Substitutions in an antibody Fv modelled against a BRCT domain-containing protein

The starting design was a 223-residue antibody Fv that sat across the helices, loops and C-terminal tail of its target, a sequence from a Desulfobulbaceae BRCA1 C Terminus (BRCT) domain-containing protein. All structures and binding effects described here were computed, not measured.

Target: MSLTEYFANSENREMIASLLDLGLTIETVVQGNSENNPLEGAIFLFTGSLSQMSRNEAKQLVKDLGGRVVSGLSKKVTHLVAGEKAGSKLKKAAELGVTVVDESAFLRIVGRT

Starting design: VH: QVQLLESGAELARPGASVKLSCKASGYTFPKYAMQWVRQRPGQGLEWIGAIYPGNGETRYSQKFKGKATLTADTSSSTASMQLSSLASEDSAVYYCARAGPLFLYWGQGTSVTVSS VL: DIQMTQSPSSLSASLGGKVTITCKANQDVSNFVAWYQHKPGKGPRLLIYYANLLASGISSRFSGSGSGRDYSFSISNLEPEDAATYYCLQEYSDPWTFGGGTKLEIK

Predicted complex (target, then binder):
């Protein structure tokens, strides 16, 4: 049966509408661990101030993408987001080998730009 | 599940216009920029521009200013690109891609063929 | 516009081997470099962003490095599925520009 023949039948269209409702539910259940979390495994630390948004907004964007936000610098940090006046944490990040990104890189990473 | 479903293939004559659509699902459409990229036959990838649906801001490669017009309709979660004054050089596959990070989620591509 | 000179344009390598692809920008792009895998009939897949950060779900066989104008991308322990065209992208300034691509064949 072709897709065209299948959709010509009104009973099949009503069943497909029901399955789309269940399909949204089914897709959530079956695909709940898919790549809906593109920053899974990423650990962010914010330092300094951001000009385009508050720190709380930035932290929420990271969390919405499946990333984690921490309050202290360690080797586990994957992204040190350095705003203005980032200070001594930049030197420590270099010593620990932690990647430093500025605000514009952060915005690209979270899909704002 | 993030999905980007692009409109079907287009066959056009030189000088015509076409409008390509990209229907997004599985995420909050206004929160992430939508990028447009093309690939001409036998060529690499070219960035066309981007739109942020949350406020309608657009950016264009200078090459595509006047050629491409990007819009977004938040009520239908659809980004669109109109290509004007088509020429044979505009024959390509056109992709939409959601940012976050960069070009992470891509549509399947829309083929545009301009035949004289 | 920033030019990304990607080399080589094509490459043939053996299973289990390692390859390295380079991109040189005509100006400093400050680590705003990403690497993509593109197979026919599919959209490109993000592998590396911000020069050296591995995208979620991507094997650690893929790696990136570099700074300033000079960037490298490597694949170790080559598998048959790695046959594809690879692109670098600079996203430092508009227009964002891709390298010319590298077609990788696995022999």
């Amino acid at each position: 049966m072709s897709l065209t023949e299948y959709f010509a039948n009104s009973e099949n269209r009503e069943m497909i509408a029901s399955l789309l409702d269940l399909g949204l539910t089914i897709e959530t259940v079956v695909q709940g661990n898919s790549e809906n979390n593109p920053l899974e495994g990423a650990i962010f630390l914010f330092t300094g101030s951001l000009s385009q948004m508050s720190r709380n907004e930035a932290k929420q964007l990271v969390k919405d993408l499946g990333g984690r936000v921490v309050s202290g610098l360690s080797k586990k940090v994957t992204h040190l987001v350095a705003g203005e006046k980032a200070g001594s944490k930049l030197k420590k990040a270099a010593e620990l080998g932690v990647t430093v990104v500025d605000e514009s890189a952060f915005l690209r990473i979270v899909g704002r730009t | 599940q993030v999905q980007l479903l692009e409109s079907g293939a287009e066959l056009a004559r030189p000088g015509a216009s076409v409008k390509l659509s990209c229907k997004a699902s599985g995420y909050t459409f206004p929160k992430y920029a939508m990028q447009w990229v093309r690939q001409r036959p036998g060529q690499g990838l070219e960035w066309i521009g981007a739109i942020y649906p949350g406020n309608g801001e657009t950016r264009y490669s200078q090459k595509f200013k006047g050629k491409a017009t990007l819009t977004a309709d938040t009520s239908s979660s659809t980004a669109s690109m109109q290509l004007s004054s088509l020429a044979s050089e505009d024959s390509a596959v056109y992709y939409c891609a959601r940012a976050g990070p960069l070009f992470l989620y891509w549509g399947q591509g829309t083929s545009v063929t301009v035949s004289s | 516009d920033i030019q990304m000179t990607q080399s080589p344009s094509s490459l043939s390598a053996s299973l289990g081997g390692k390859v390295t692809i380079t991109c040189k920008a005509n100006q400093d792009v400050s680590n705003f470099v990403a690497w993509y895998q593109h197979k026919p009939g599919k959209g490109p897949r993000l592998l590396i962003y911000y020069a050296n950060l591995l995208a979620s779900g991507i094997s650690s066989r893929f790696s990136g490095s570099g700074s300033g104008r000079d960037y490298s991308f490597s694949i170790s322990n080559l598998e048959p599925e790695d046959a594809a065209t690879y692109y670098c992208l600079q996203e430092y300034s508009d227009p964002w520009t891709f390298g010319g691509g590298t077609k990788l064949e696995i022999k």

With residues numbered sequentially along each chain, heavy-chain Y32, A33, Q35, Y52, R59 and A99 gathered around the target's tail, G111 to T113. Heavy-chain K31 formed a salt bridge with target D64, while heavy-chain P101, L104 and Y105 met the loop carrying target E35 and P38. Light-chain F32, E91 and W96 surrounded target R108, and light-chain Y49, Y50 and L53 covered a patch including target H79, T99, V101 and I109. Each round modified the best design so far, called the parent.

Round 1. Under light-chain F32L, the predicted interface became neither clearly stronger nor weaker. In CDR-L1, the phenylalanine had rested against target S104, A105 and R108, whereas leucine reached only A105. The pose shifted and heavy-chain Y32 gained contact with target V110, which may have offset the loss. The parent was kept.

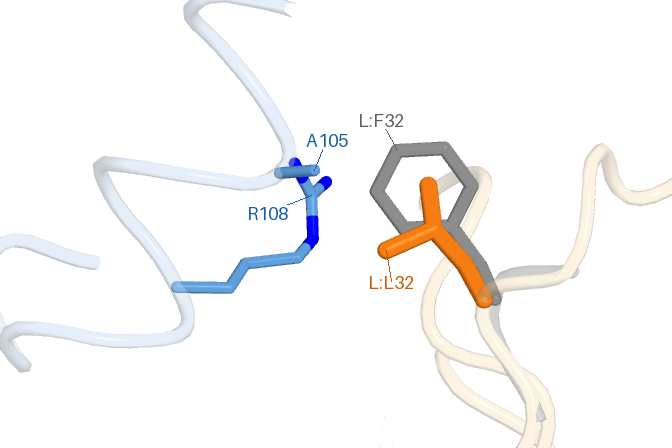
Light-chain F32L near target A105 and R108, with the old binder overlaid on the new pose; close-ups show the old side chain in gray, the new in orange and target residues in blue. Dashes in these pictures mark polar contacts in a single prediction; the text goes by what most predictions agree on, which may be fewer bonds.

Round 2. For heavy-chain P101K with light-chain E91A, the computed effect on binding was strongly unfavorable. The CDR-H3 proline had lain against target P38 and I109, and the CDR-L3 glutamate had contacted target R108 and hydrogen-bonded to it through its own backbone. The variant could not be placed reliably, so its contacts were unknown. A lysine may have suited that nonpolar spot poorly, but neither substitution was isolated, and both were dropped.

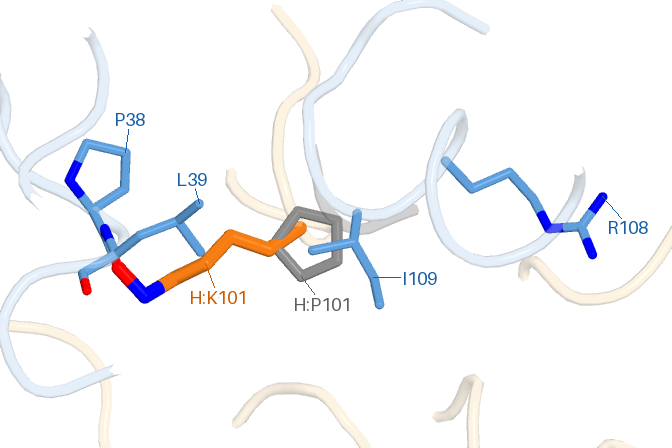
Heavy-chain P101K with target P38, L39, R108 and I109.

Round 3. The binder was modified through heavy-chain L102A, and its predicted affinity rose. Leucine and alanine at this CDR-H3 position both only grazed target R108, so the contacts did not explain the gain. The variant became the parent.

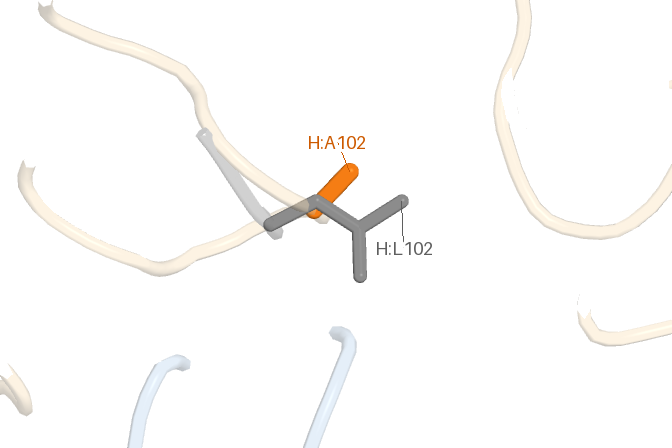
Heavy-chain L102A, with the old binder overlaid on the new pose and no target residue near enough to draw.

Round 4. With heavy-chain Y32S and light-chain E91Q, modelled affinity decreased sharply relative to the parent. The CDR-H1 tyrosine had covered target L65, V110 and G111, but in the shifted pose serine merely brushed G111. The glutamine kept the backbone hydrogen bond to target R108 while giving up a negative charge. Lost aromatic packing was a plausible cause, though the charge may also have mattered. Neither substitution was retained.

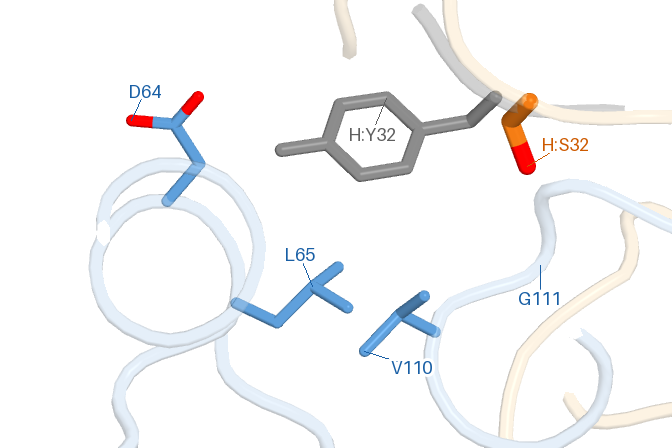
Heavy-chain Y32S with target D64, L65, V110 and G111.

Round 5. The variant carrying heavy-chain A33V and light-chain E91D, modelled with the target, was seemingly a stronger binder. In CDR-H1, valine preserved the hydrogen bond between its backbone and that of target G111, and its branched side chain reached target R112 as well as T113. Aspartate kept both the charge and the backbone bond to target R108. As the pose moved, heavy-chain R59 replaced heavy-chain Q35 in bonding to the backbone of target T113, and light-chain N52 bonded to target T99. Neither substitution could be credited alone, and both were carried forward.

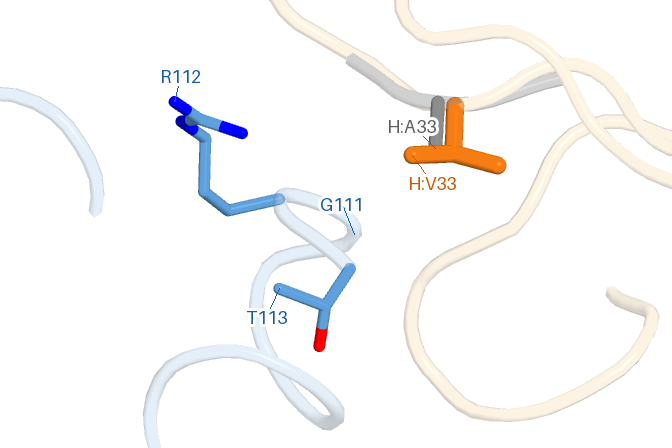
Heavy-chain A33V with target G111, R112 and T113, the old binder overlaid on the new pose.

Round 6. Heavy-chain Y105H produced essentially unaltered predicted binding. The CDR-H3 tyrosine had hydrogen-bonded to the backbone of target E35, while the shorter histidine, in a shifted pose, only skimmed target S34 and E35. That bond therefore appeared dispensable here. The parent stood.

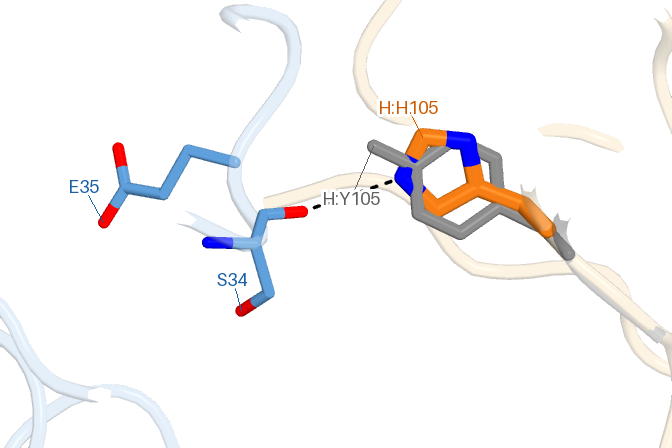
Heavy-chain Y105H with target S34 and E35, the old binder overlaid on the new pose.

Round 7. Under light-chain S56G and Y92A, the modelled interface stayed about as strong. In CDR-L2, glycine exchanged packing against target P38 for a hydrogen bond between their backbones. In CDR-L3, alanine lost the tyrosine's backbone bond to target R108. The pose shifted, adding heavy-chain contacts with target Q31 and N33, so gains and losses may have cancelled. The pair was not adopted.

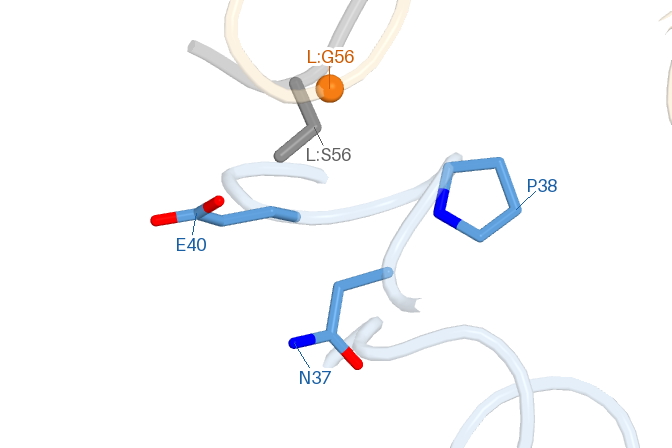
Light-chain S56G with target N37, P38 and E40.

Round 8. For heavy-chain A99K with light-chain N52D, the predicted effect on binding was highly unfavorable. The CDR-H3 alanine had lightly touched target G111, and the lysine also approached target R108, bringing bulk and positive charge toward an arginine. In CDR-L2, aspartate lost the asparagine's hydrogen bond to target T99, and the pose moved. Either change could have been responsible, and both were discarded.

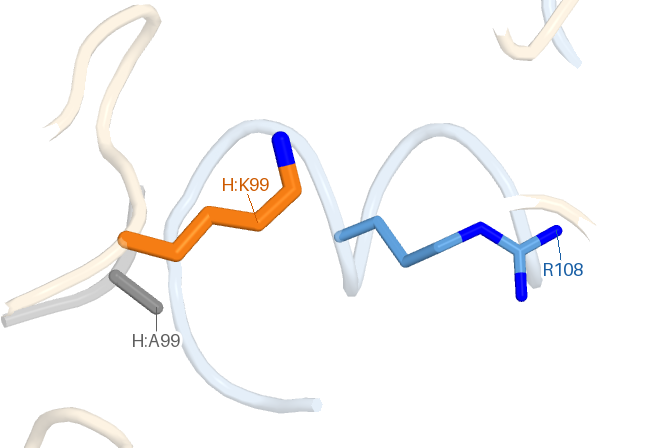
Heavy-chain A99K with target R108, the old binder overlaid on the new pose.

Round 9. The binder was altered through heavy-chain Y32V and light-chain Y49M, and its computed affinity fell steeply. Valine contacted target G111 instead of L65. The light-chain framework tyrosine had hydrogen-bonded to target H79 and leaned on I109, whereas methionine hardly reached H79. The shifted pose also lost light-chain contacts with target T99. Removing rings from separate patches probably loosened the fit, in unknown shares. The parent was kept.

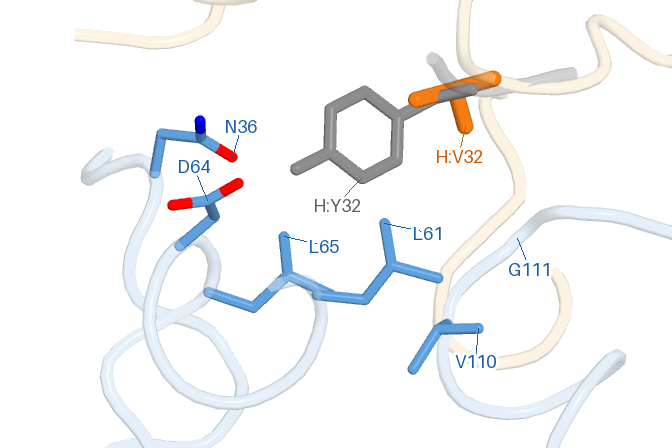
Heavy-chain Y32V with target N36, L61, D64, L65, V110 and G111.

Round 10. With light-chain L53F and A55I, predicted affinity increased relative to the parent. Both lay in CDR-L2. The leucine had contacted target H79 and T99, and the broader phenylalanine added T78. Isoleucine just reached target P38, where alanine had made no stable contact. In the adjusted pose, light-chain Y49 met target L39 and light-chain S56 formed a backbone bond with target P38, although light-chain N52 lost its bond to target T99. Wider packing plausibly explained the gain, and both substitutions entered the parent.

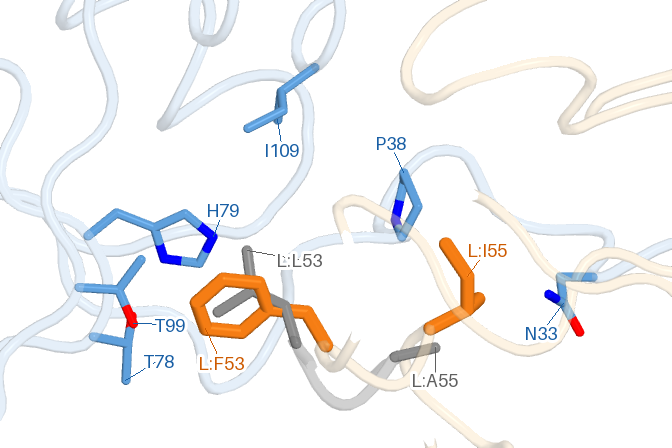
Light-chain L53F and A55I with target N33, P38, T78, H79, T99 and I109.

Round 11. Heavy-chain R59S with light-chain D91N produced weaker predicted binding. The CDR-H2 arginine had bonded to the backbone of target T113 despite lying near the like charge of target R108, and serine made no lasting contact. Asparagine retained the backbone bond to R108 but lacked aspartate's charge. Any relief of repulsion was apparently outweighed by the lost bond, the lost negative charge or both. The pair was dropped.

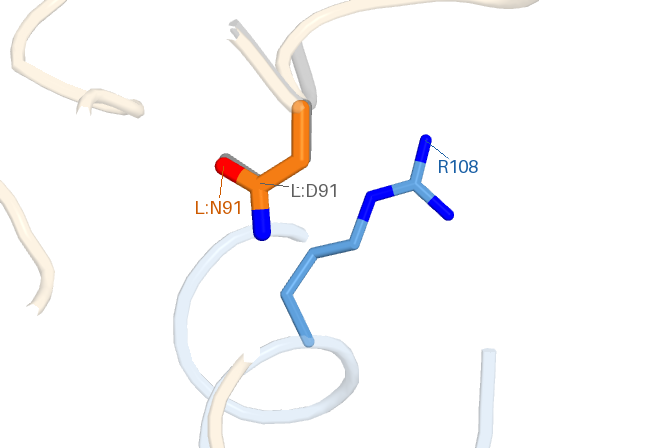
Light-chain D91N with target R108.

Round 12. Under light-chain Y49W, the modelled interface became weaker. Tryptophan still lay against target L39 and I109, but it touched target H79 without the tyrosine's hydrogen bond. The pose shifted, giving heavy-chain Y52 a bond to target R112 while heavy-chain V2 lost its hold on target S34 and N36. The site seemed to prefer tyrosine's size and hydroxyl to a larger ring, and the parent stood.

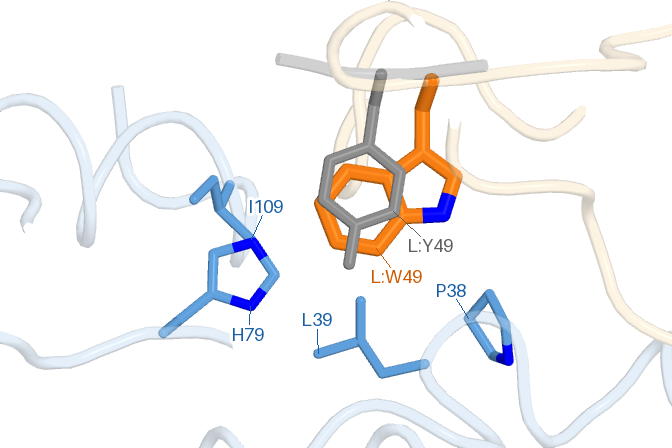
Light-chain Y49W with target P38, L39, H79 and I109.

Round 13. For heavy-chain Y52D, the computed effect on binding was roughly null. This CDR-H2 position traded aromatic packing against target R112 for a salt bridge to it. With the shift in pose, heavy-chain K31 gained a backbone bond to target R112 and heavy-chain R98 lost its bond to target N36. The target arginine apparently accepted either a ring or a carboxylate as its partner. The tyrosine was retained.

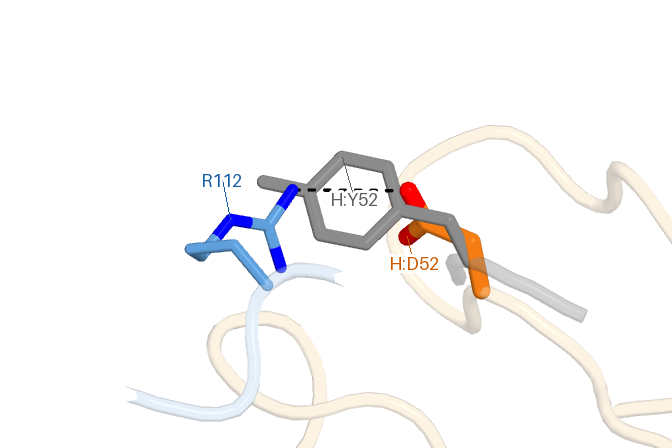
Heavy-chain Y52D with target R112.

Round 14. The binder was modified through heavy-chain Y105T and light-chain Y49L, and its predicted affinity fell greatly. Threonine lost the bond to the backbone of target E35. Leucine only grazed target L39, giving up target H79 and I109, and the pose moved. Rounds 6 and 12 made the light-chain change the likelier cause, although threonine need not have behaved like histidine. Both were discarded.

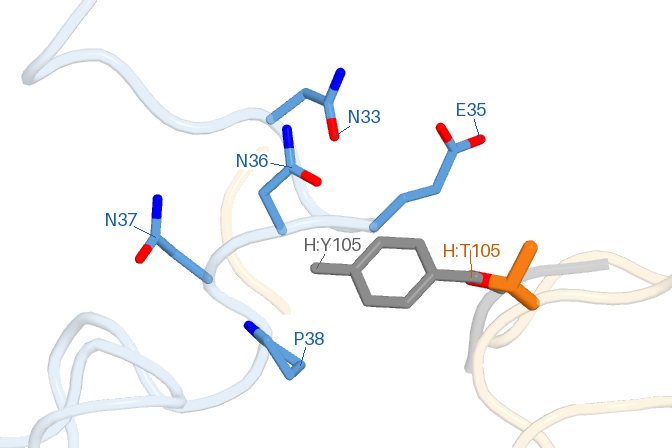
Heavy-chain Y105T with target N33, E35, N36, N37 and P38.

Round 15. With light-chain F53A, expected affinity decreased relative to the parent. The ring had spanned target T78, H79 and T99, none of which alanine steadily engaged, and light-chain Y49 also lost its hydrogen bond to target H79. This single substitution suggested that a large side chain here both covered the patch and supported the nearby tyrosine. The phenylalanine stayed.

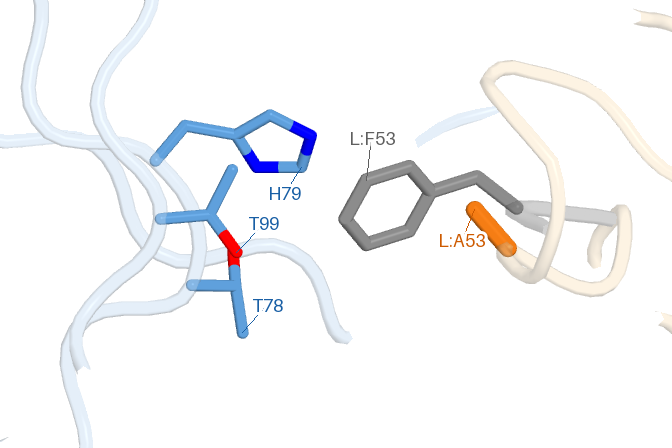
Light-chain F53A with target T78, H79 and T99.

Round 16. The variant carrying light-chain Y50V and F53Q, modelled with the target, was seemingly a much weaker binder. The CDR-L2 tyrosine had stretched over target T99, V101, A105 and I109, of which valine kept only I109. Glutamine retained target H79 but lost T78 and T99, and light-chain F32 lost target S104 and R108. The smaller or more polar side chains apparently could not replace the rings' broad surfaces. The parent was kept.

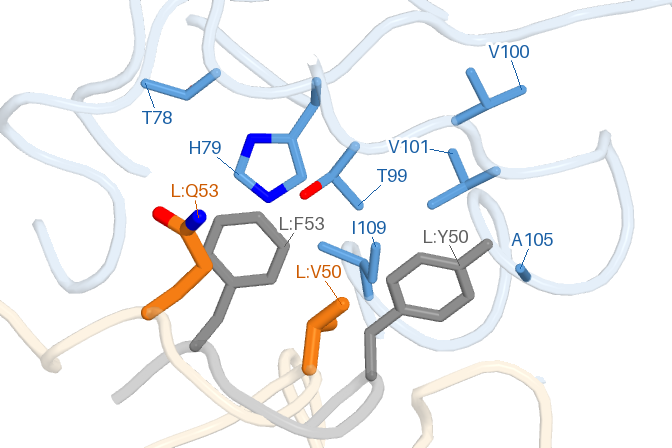
Light-chain Y50V and F53Q with target T78, H79, T99, V100, V101, A105 and I109.

The best design was the one produced in round 10, carrying heavy-chain A33V and L102A and light-chain L53F, A55I and E91D. It was predicted to bind far better than the starting design, and its interface was modelled with confidence.

Final design: VH: QVQLLESGAELARPGASVKLSCKASGYTFPKYVMQWVRQRPGQGLEWIGAIYPGNGETRYSQKFKGKATLTADTSSSTASMQLSSLASEDSAVYYCARAGPAFLYWGQGTSVTVSS VL: DIQMTQSPSSLSASLGGKVTITCKANQDVSNFVAWYQHKPGKGPRLLIYYANFLISGISSRFSGSGSGRDYSFSISNLEPEDAATYYCLQDYSDPWTFGGGTKLEIK

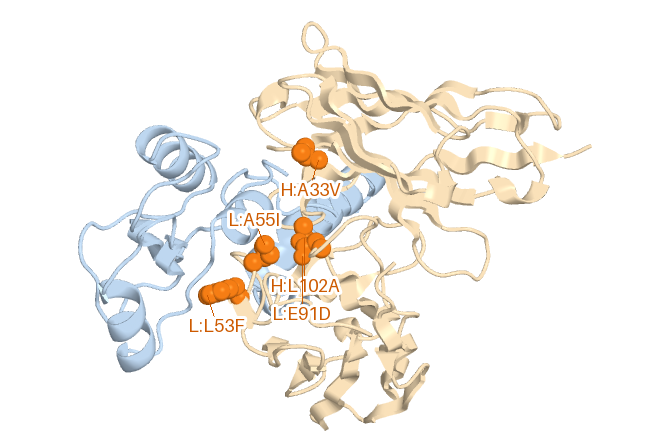
The whole final complex, with the target in pale blue, the binder in pale orange and side chains that differ from the start as orange spheres.

Against this target, the predictions favored broad aromatic coverage of target T78, H79, T99, V101 and I109 by light-chain Y49, Y50 and F53. Single substitutions supported tyrosine over tryptophan at light-chain 49 and phenylalanine over alanine at light-chain 53. Support came only from paired changes for light-chain Y50, for heavy-chain Y32 against target L65, for heavy-chain V33 and R59 along the target's tail, and for an acidic residue at light-chain 91 beside target R108. In CDR-H3, the predictions favored compact side chains, namely heavy-chain A99, P101 and A102. There was latitude for leucine at light-chain 32, aspartate at heavy-chain 52 and histidine at heavy-chain 105. They disfavored designs that put lysine at heavy-chain 99 or 101, neutralized light-chain 91, or stripped the rings from heavy-chain 32 or light-chain 49, 50 and 53.